Interviewer: How does a binder grip a site made largely of loops, where prolines and glycines offer little but small nonpolar surfaces and backbone? The target is the acyl-coenzyme A thioesterase THEM4 from Thermomonosporaceae: MTAPTESRSAKRTSAASEITTPPPGATVPAVDPAAGQEYELSDEVLGNECFGCGPHVEHGLQMKRIGRDGTTAYGEIVVKREHQGAPGLAHGGILATAMDEILGTSAWLTGGRYVTGRLETDYLAPVPVGSTLYLKAWCNGVEGRKAYIEGEGRIGGPDGPVAVRAAAIFVRVPMEHFTKQR

The starting minibinder has 93 residues: MSSRREILRSQLRFFEREVAEGAPPPKSPAEAAEFLSRWLEELASGDGEEELSSGPITDDEARRYEAALRRLFPALPAFLEGSLDYLAALLAQ

In silico complex, binder last:
Amino acid sequence: MTAPTESRSAKRTSAASEITTPPPGATVPAVDPAAGQEYELSDEVLGNECFGCGPHVEHGLQMKRIGRDGTTAYGEIVVKREHQGAPGLAHGGILATAMDEILGTSAWLTGGRYVTGRLETDYLAPVPVGSTLYLKAWCNGVEGRKAYIEGEGRIGGPDGPVAVRAAAIFVRVPMEHFTKQR
Amino acid sequence: MSSRREILRSQLRFFEREVAEGAPPPKSPAEAAEFLSRWLEELASGDGEEELSSGPITDDEARRYEAALRRLFPALPAFLEGSLDYLAALLAQ
């Protein structure tokens, strides 16, 4: 047999563990029409204070949306000096925040409001300060209140080297979760 | 756990070796990531046998670090600036 197997591909091409792999009954929904429509409009008015996507949060990631395909979301950040850990390199937690933001966007596109339940992150290459990190996230399935999302960040462009991969469980919450908490 | 001073000294040692060996300067963030991956692999796999000082960064070390950065990363000014900010923070301690 010449086809690759999991044992032949020892290095991971996915960050998903058994926990973050959707159960057999999970399905990938079509994009929620309201979310898809809202995505095509700017979110700058509504997301202004988010550390991940707020365009005016001075030391935040200021993630930009750069497109979608169904529930697959694309974004980018530029790593700033304030984001470094080791000399000249993005802190791993900063990269995890970028992944949380883009994966959460994919979850949102499936419909409803979500909070992060679990985030698993693999760090594959260092990300120098000044790099543009191109982000992609896709839904592997929704089952009940859980959305199973994966993603990756690439240096310099959509075909650049993968620096970070993530897999996550986002948990849908009722709309009154956010309005009652005021 | 490695201190910020030990991490900088590890990087200085790696950079000076690469300069001495005539390494071509990385021309892009992707090339710099590949270059710095070699340093990180050495740091991670360094068998734990090499001891790096955790004492204050000396003026000589600071000058050597800046010189190595400017030799290796003239095409990556944001990386160079961030690395120099890191050095400056250590010198202020």

Designer: Every structure and binding effect discussed here is computed, not measured.

Interviewer: In the binder's fourth helix, Glu81 forms a salt bridge with target Arg81, the Gly82 backbone hydrogen-bonds to target Gln84, and Tyr86 rests on target Ala86 and Pro87. What happens to binding with E81N, G82L and Y86M?

Designer: It likely falls sharply. No reliable bound arrangement emerges. Leucine may crowd the glycine's close approach, but any of the three could be responsible.

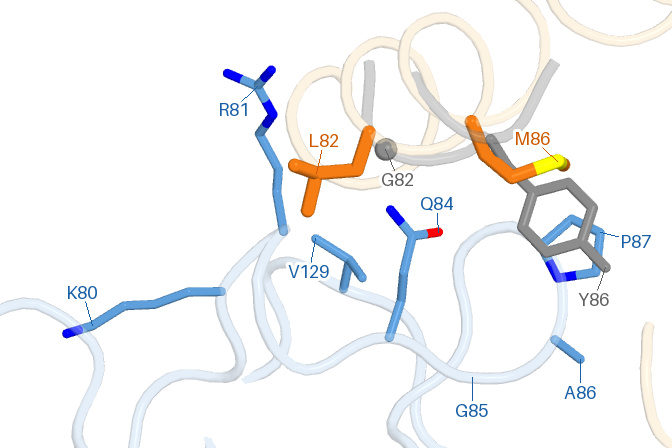
Y86M and G82L overlaid on the earlier pose near target Gln84 and Pro87, with old side chains gray, new ones orange and target residues blue. In every panel, a dashed line is a polar contact in that particular model; only those that persist from model to model count as bonds in the text.

Interviewer: Binder Pro29 touches target Ser131, while Phe79 meets target Gly88 and Pro128 and shares a backbone hydrogen bond with target Val129. Is weaker binding expected from P29S, F79M and Y86S?

Designer: Yes, much weaker binding is predicted, and the placement becomes uncertain. Removing two aromatic rings may leave too little to cover the target's prolines.

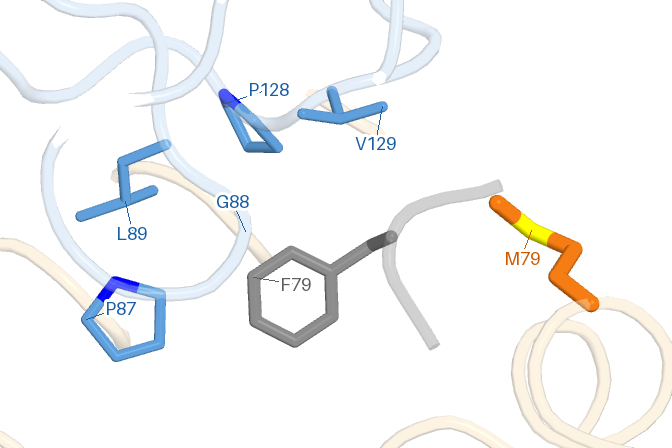
F79M overlaid on the earlier pose near target Gly88, Pro128 and Val129.

Interviewer: Leu40, in the binder's second helix, contacts target Pro126, and binder Ser83 only grazes target Gln84, Pro87 and Gly88. Is it true that L40M with S83V leaves binding unaffected?

Designer: No, predicted binding rises, making this the current lead. Met40 adds target Leu89, Val83 settles against target Pro87, and binder Gln11 hydrogen-bonds to that proline's backbone. The pair's nonpolar packing seems to outweigh contacts lost elsewhere with target Pro126 and Val129.

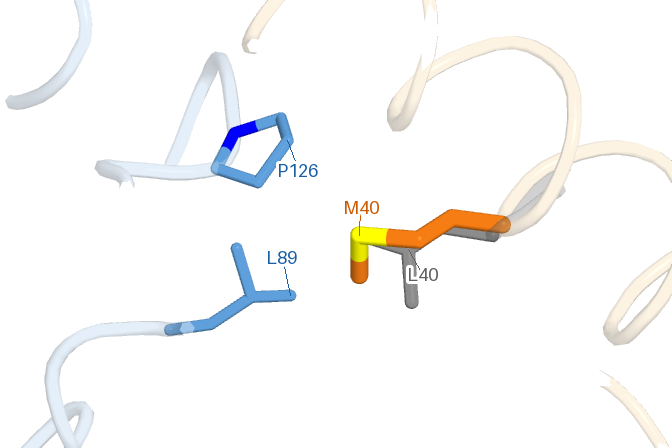
L40M beside target Leu89 and Pro126.

Interviewer: In this lead, Tyr86 leans on target Pro87 and Leu90 has no lasting target contact. Does Y86W with L90V bind better or worse?

Designer: Worse, by prediction. Trp86 still meets target Pro87, but binder Gln11 loses its hydrogen bond, perhaps disturbed by the larger ring.

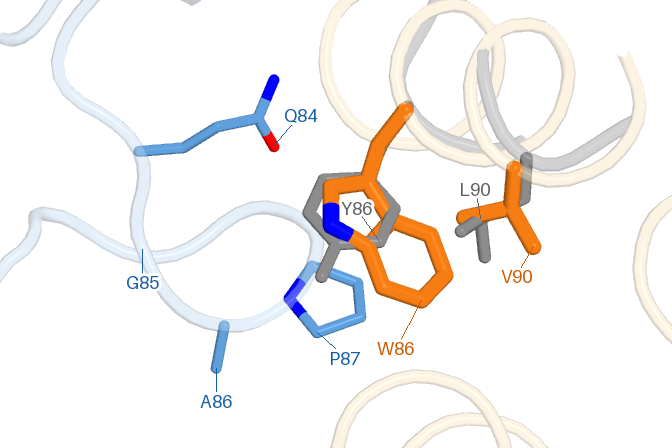
Y86W and L90V with target Gln84 through Pro87.

Interviewer: Combine that pair with D47E, in a binder loop off the interface. Gain, loss or neutral?

Designer: A predicted loss against the current lead. The Gln11 bond disappears again, and Glu47 engages nothing on the target to compensate.

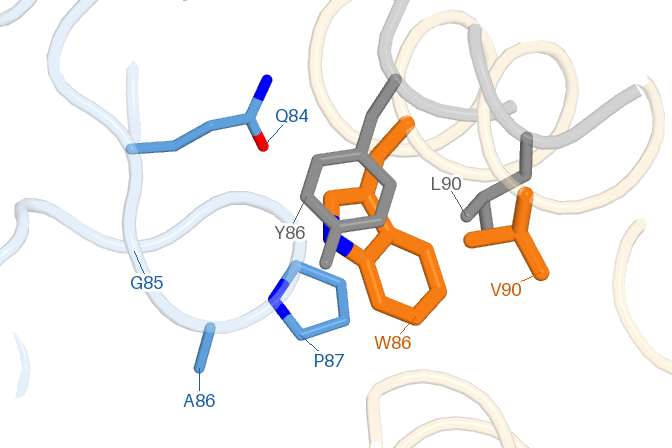
Y86W and L90V with target Ala86 and Pro87.

Interviewer: What happens when Y86W comes with S45R, at a second-helix position without target contact?

Designer: Binding likely goes down. Trp86 also reaches target Gln84, but Arg45 finds no target partner and the Gln11 bond is missing.

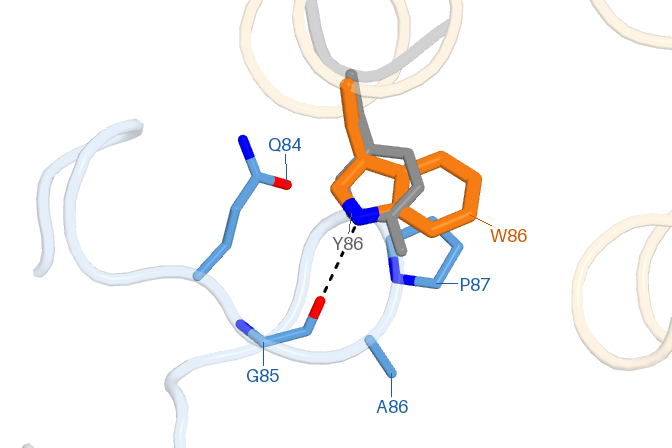
Y86W beside target Gln84 and Pro87.

Interviewer: Binder Glu41 and Asp47 have no stable target partners. Is weaker binding predicted for E41D with D47E?

Designer: No, comparable binding is expected, and the lead stands. Both keep their charge and stay unengaged, which probably explains it.

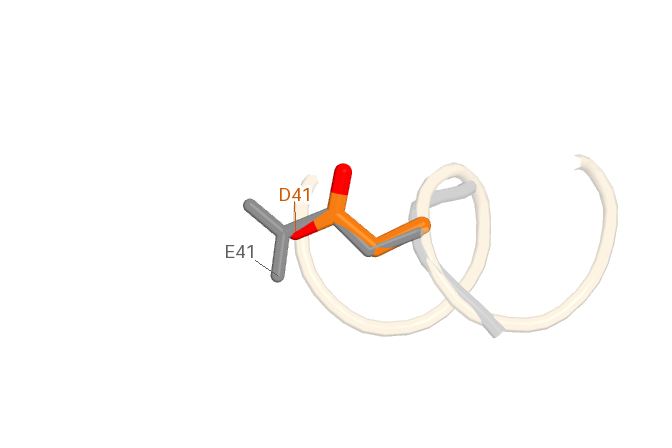
E41D, with the old binder overlaid on the new pose and no target residue close enough to draw.

Interviewer: Binder Ala30 touches target Pro161, and Gly82 still bonds to target Gln84. Would A30F with G82T leave binding unaffected?

Designer: No, modelled binding drops steeply. Phe30 adds target Gly160, but Thr82 trades its hydrogen bond for contact with target Gly88. Binder Ile7 and Gln11 leave target Pro87, while binder Leu76 and Ala78 pick up target Pro128 and Val129. A branched side chain replacing glycine may shift the whole binder.

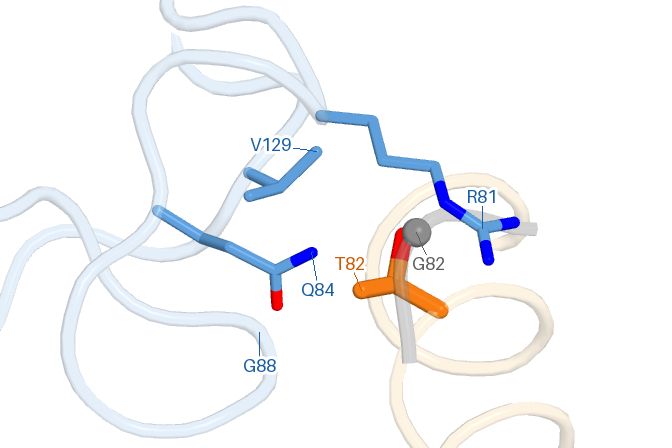
G82T among target Arg81, Gln84, Gly88 and Val129.

Interviewer: Tell me whether Y86W, beside target Pro87, does better or worse than the lead when joined by the peripheral E41D and S45R.

Designer: Worse, as computed. Trp86 touches target Gln84 and Pro87, and the Gln11 bond survives, so losing that bond cannot explain every tryptophan setback.

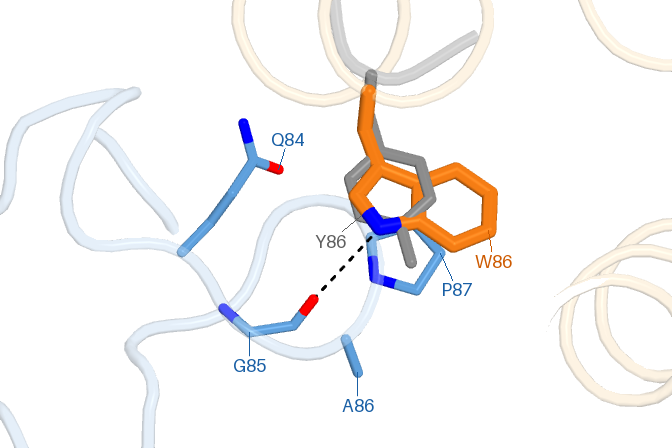
Y86W near target Gln84 through Pro87.

Interviewer: Binder Ser28 lies in a loop, without target contact. How would you label S28T with E41D and Y86W?

Designer: An expected loss. Asp41 forms a salt bridge with target Arg8 and Trp86 stays on target Pro87, so the contacts don't explain the decline.

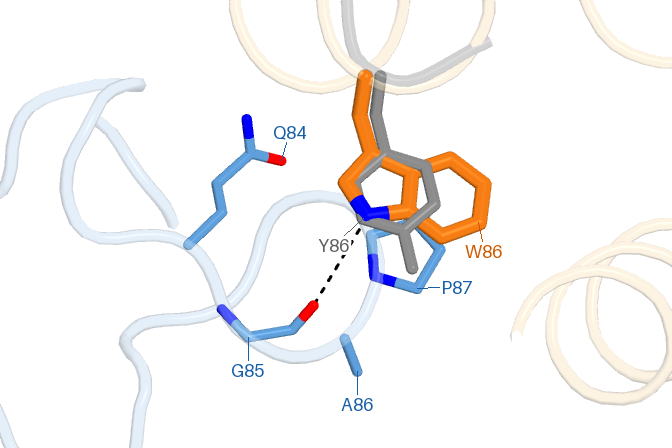
Y86W beside target Ala86 and Pro87.

Interviewer: In the binder's second helix, Ala30 and Ala33 touch target Pro161 and Pro128, respectively. What happens with A30H and A33S?

Designer: Binding likely stays put, and neither is kept. Both contacts persist, and Ser33 hydrogen-bonds to the backbone of target Pro126. That bond may only repay the cost of shedding water.

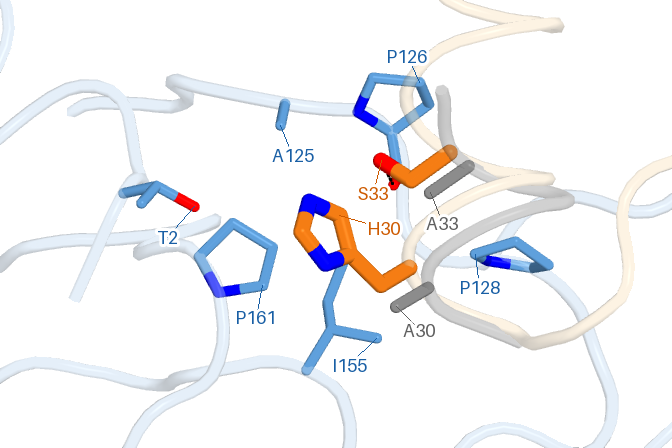
A33S and A30H near target Pro126, Pro128 and Pro161.

Interviewer: The lead's Tyr86 sits on target Pro87, while its Leu90 and Leu91 lack steady target contacts. Is weaker binding expected from Y86W, L90V and L91R?

Designer: No, better binding is predicted, and this becomes the current lead. Trp86 spreads across target Gln84, Ala86 and Pro87 and hydrogen-bonds to the backbone of target Gly85. Only L91R separates this from the earlier Y86W and L90V mutant, so it makes the difference here. Neither Val90 nor Arg91 engages the target; arginine may alter how the helix end sits, letting the tryptophan fit.

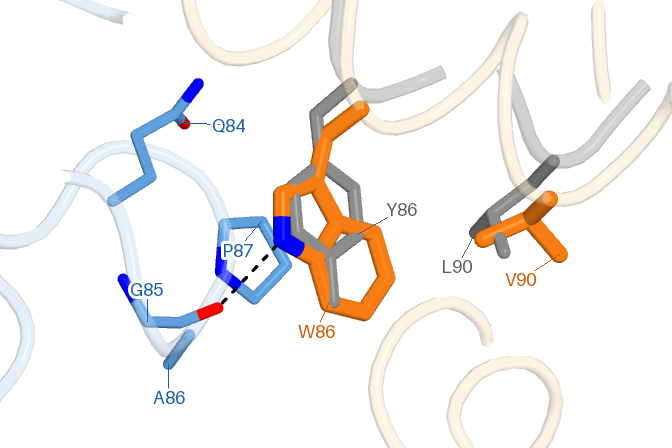
Y86W and L90V with target Gln84, Gly85, Ala86 and Pro87.

Interviewer: Binder Pro29 and Ala33 touch target Ser131 and Pro128, and binder Asp85 pairs with target Arg81. Is binding unaffected by P29A, A33M and D85T?

Designer: No, it is predicted to drop. Ala29 keeps its contact and Met33 reaches target Ala125, Pro126, Ile155 and Pro161, but Met40 leaves target Leu89. Thr85 touches target Arg81 without a salt bridge. The extra packing apparently cannot offset those losses.

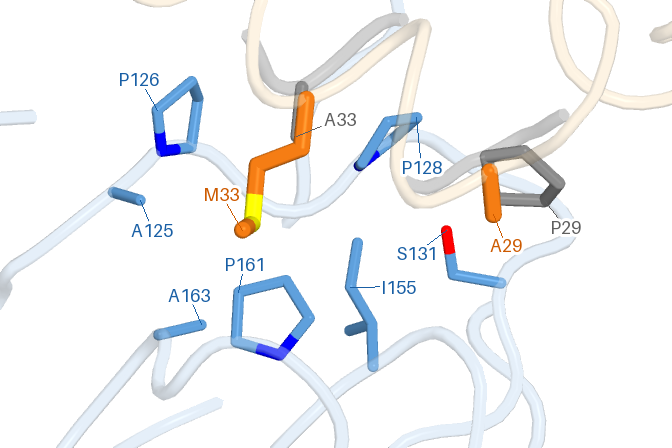
A33M and P29A near target Pro126, Ser131, Ile155 and Pro161.

Interviewer: Binder Met40 rests against target Leu89, and Tyr65, in the third helix, just brushes target Pro87. Is M40W with Y65I better or worse?

Designer: Far worse in the prediction, with no dependable docking. Tryptophan may be too bulky there, or replacing Tyr65 may unsettle the fold.

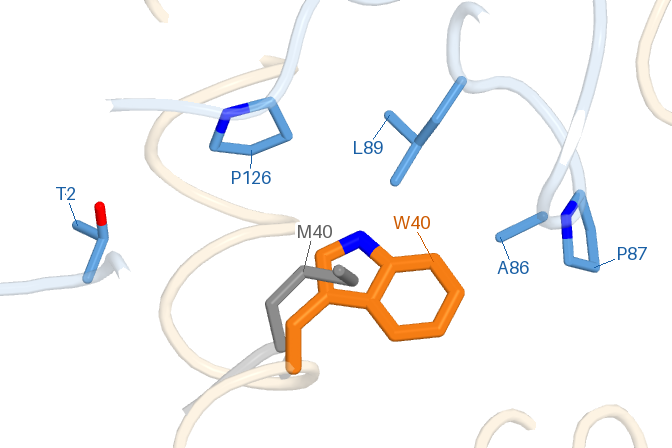
M40W overlaid on the earlier pose near target Pro87, Leu89 and Pro126.

Interviewer: Binder Glu21, in the first helix, makes no steady target contact, nor do Ser28 and Glu41. Is the E21A, S28T and E41D mutant a gain, loss or neutral?

Designer: A computed gain, so all three enter the current lead. None engages the target, though binder Ala78 regains target Val129. The effect seems indirect, and no single mutation can be credited.

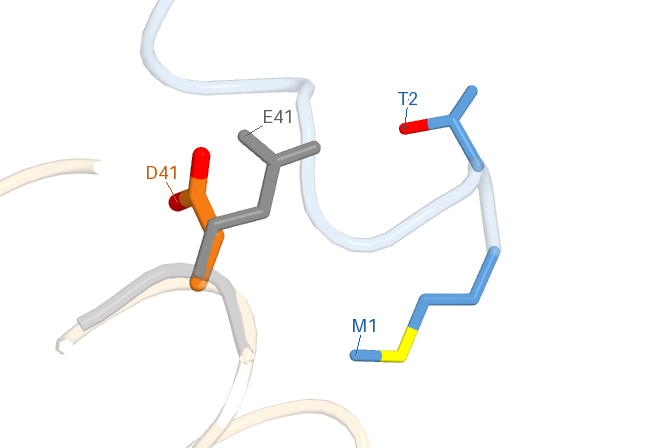
E41D with target Met1 and Thr2.

Interviewer: Ser3, near the binder's amino terminus, and Ala68, in its third helix, are also off the interface. What happens with S3T and A68V?

Designer: Binding likely goes down a great deal. Neither new residue meets the target, yet Met40 loses target Leu89 and Ala78 loses target Val129, although Gln11 gains packing against target Pro87. Valine, bulkier and less suited to helices, may distort the bundle.

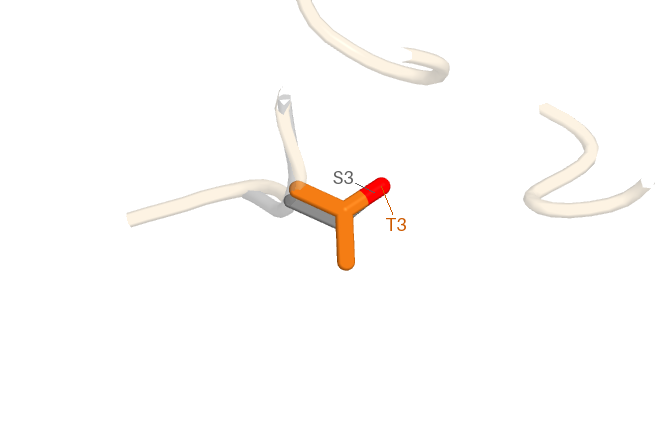
S3T, with no target residue close enough to draw.

Interviewer: Is weaker binding predicted, relative to the lead, if S3T and A68V come with D47E, at the noncontacting loop position?

Designer: Yes, weaker binding is expected, though the drop is less drastic. All three remain off the target, and binder Leu8 loses target Pro87. The contacts leave it unclear how Glu47 softens the decline.

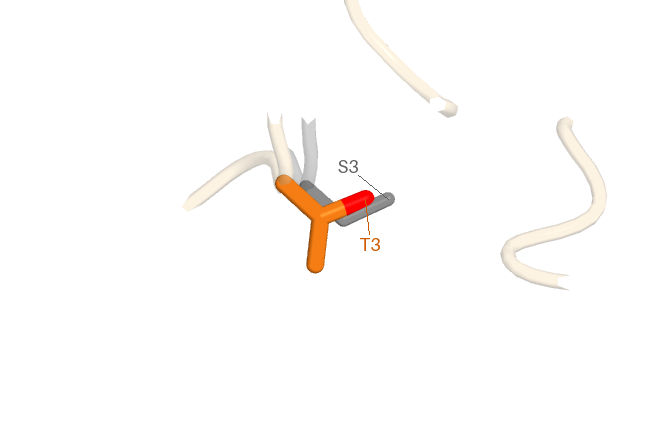
S3T, with no target residue in drawing range.

Interviewer: Which design comes out best overall?

Designer: The one carrying E21A, S28T, L40M, E41D, S83V, Y86W, L90V and L91R, predicted to bind far better than the start: MSSRREILRSQLRFFEREVAAGAPPPKTPAEAAEFLSRWMDELASGDGEEELSSGPITDDEARRYEAALRRLFPALPAFLEGVLDWLAAVRAQ

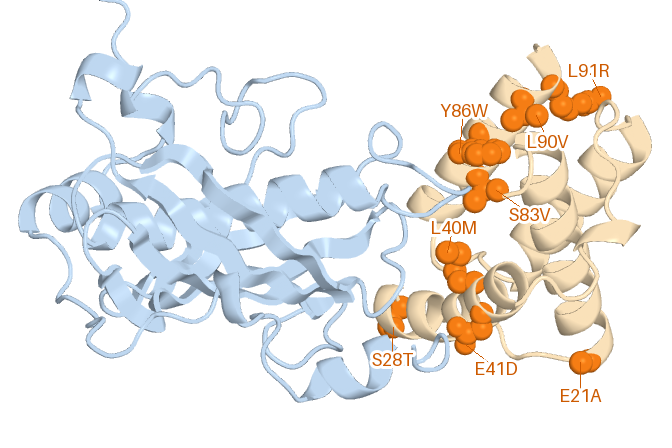
The final complex, with the target pale blue, the binder pale orange and side chains that differ from the start as orange spheres.

Interviewer: What does this target want from a binder?

Designer: The predictions favor nonpolar cover for its loops. Binder Ile7, Leu8, Val83 and Trp86 surround target Pro87, aromatic Phe79 covers target Gly88 and Pro128, and flexible Met40 spans target Leu89 and Pro126. Polar anchors complete the fit: binder Gln11 and Trp86 bond to the target's backbone, tiny Gly82 to target Gln84, and acidic Asp85 to target Arg81.

Tryptophan at binder position 86 is favored only alongside Val90 and Arg91; in the other combinations tried, the tyrosine design fares better. The predictions also discourage enlarging binder Gly82, Met40 or Ala68, removing the rings at 79 and 86, and neutralizing Asp85, although each warning rests on mutants with several changes.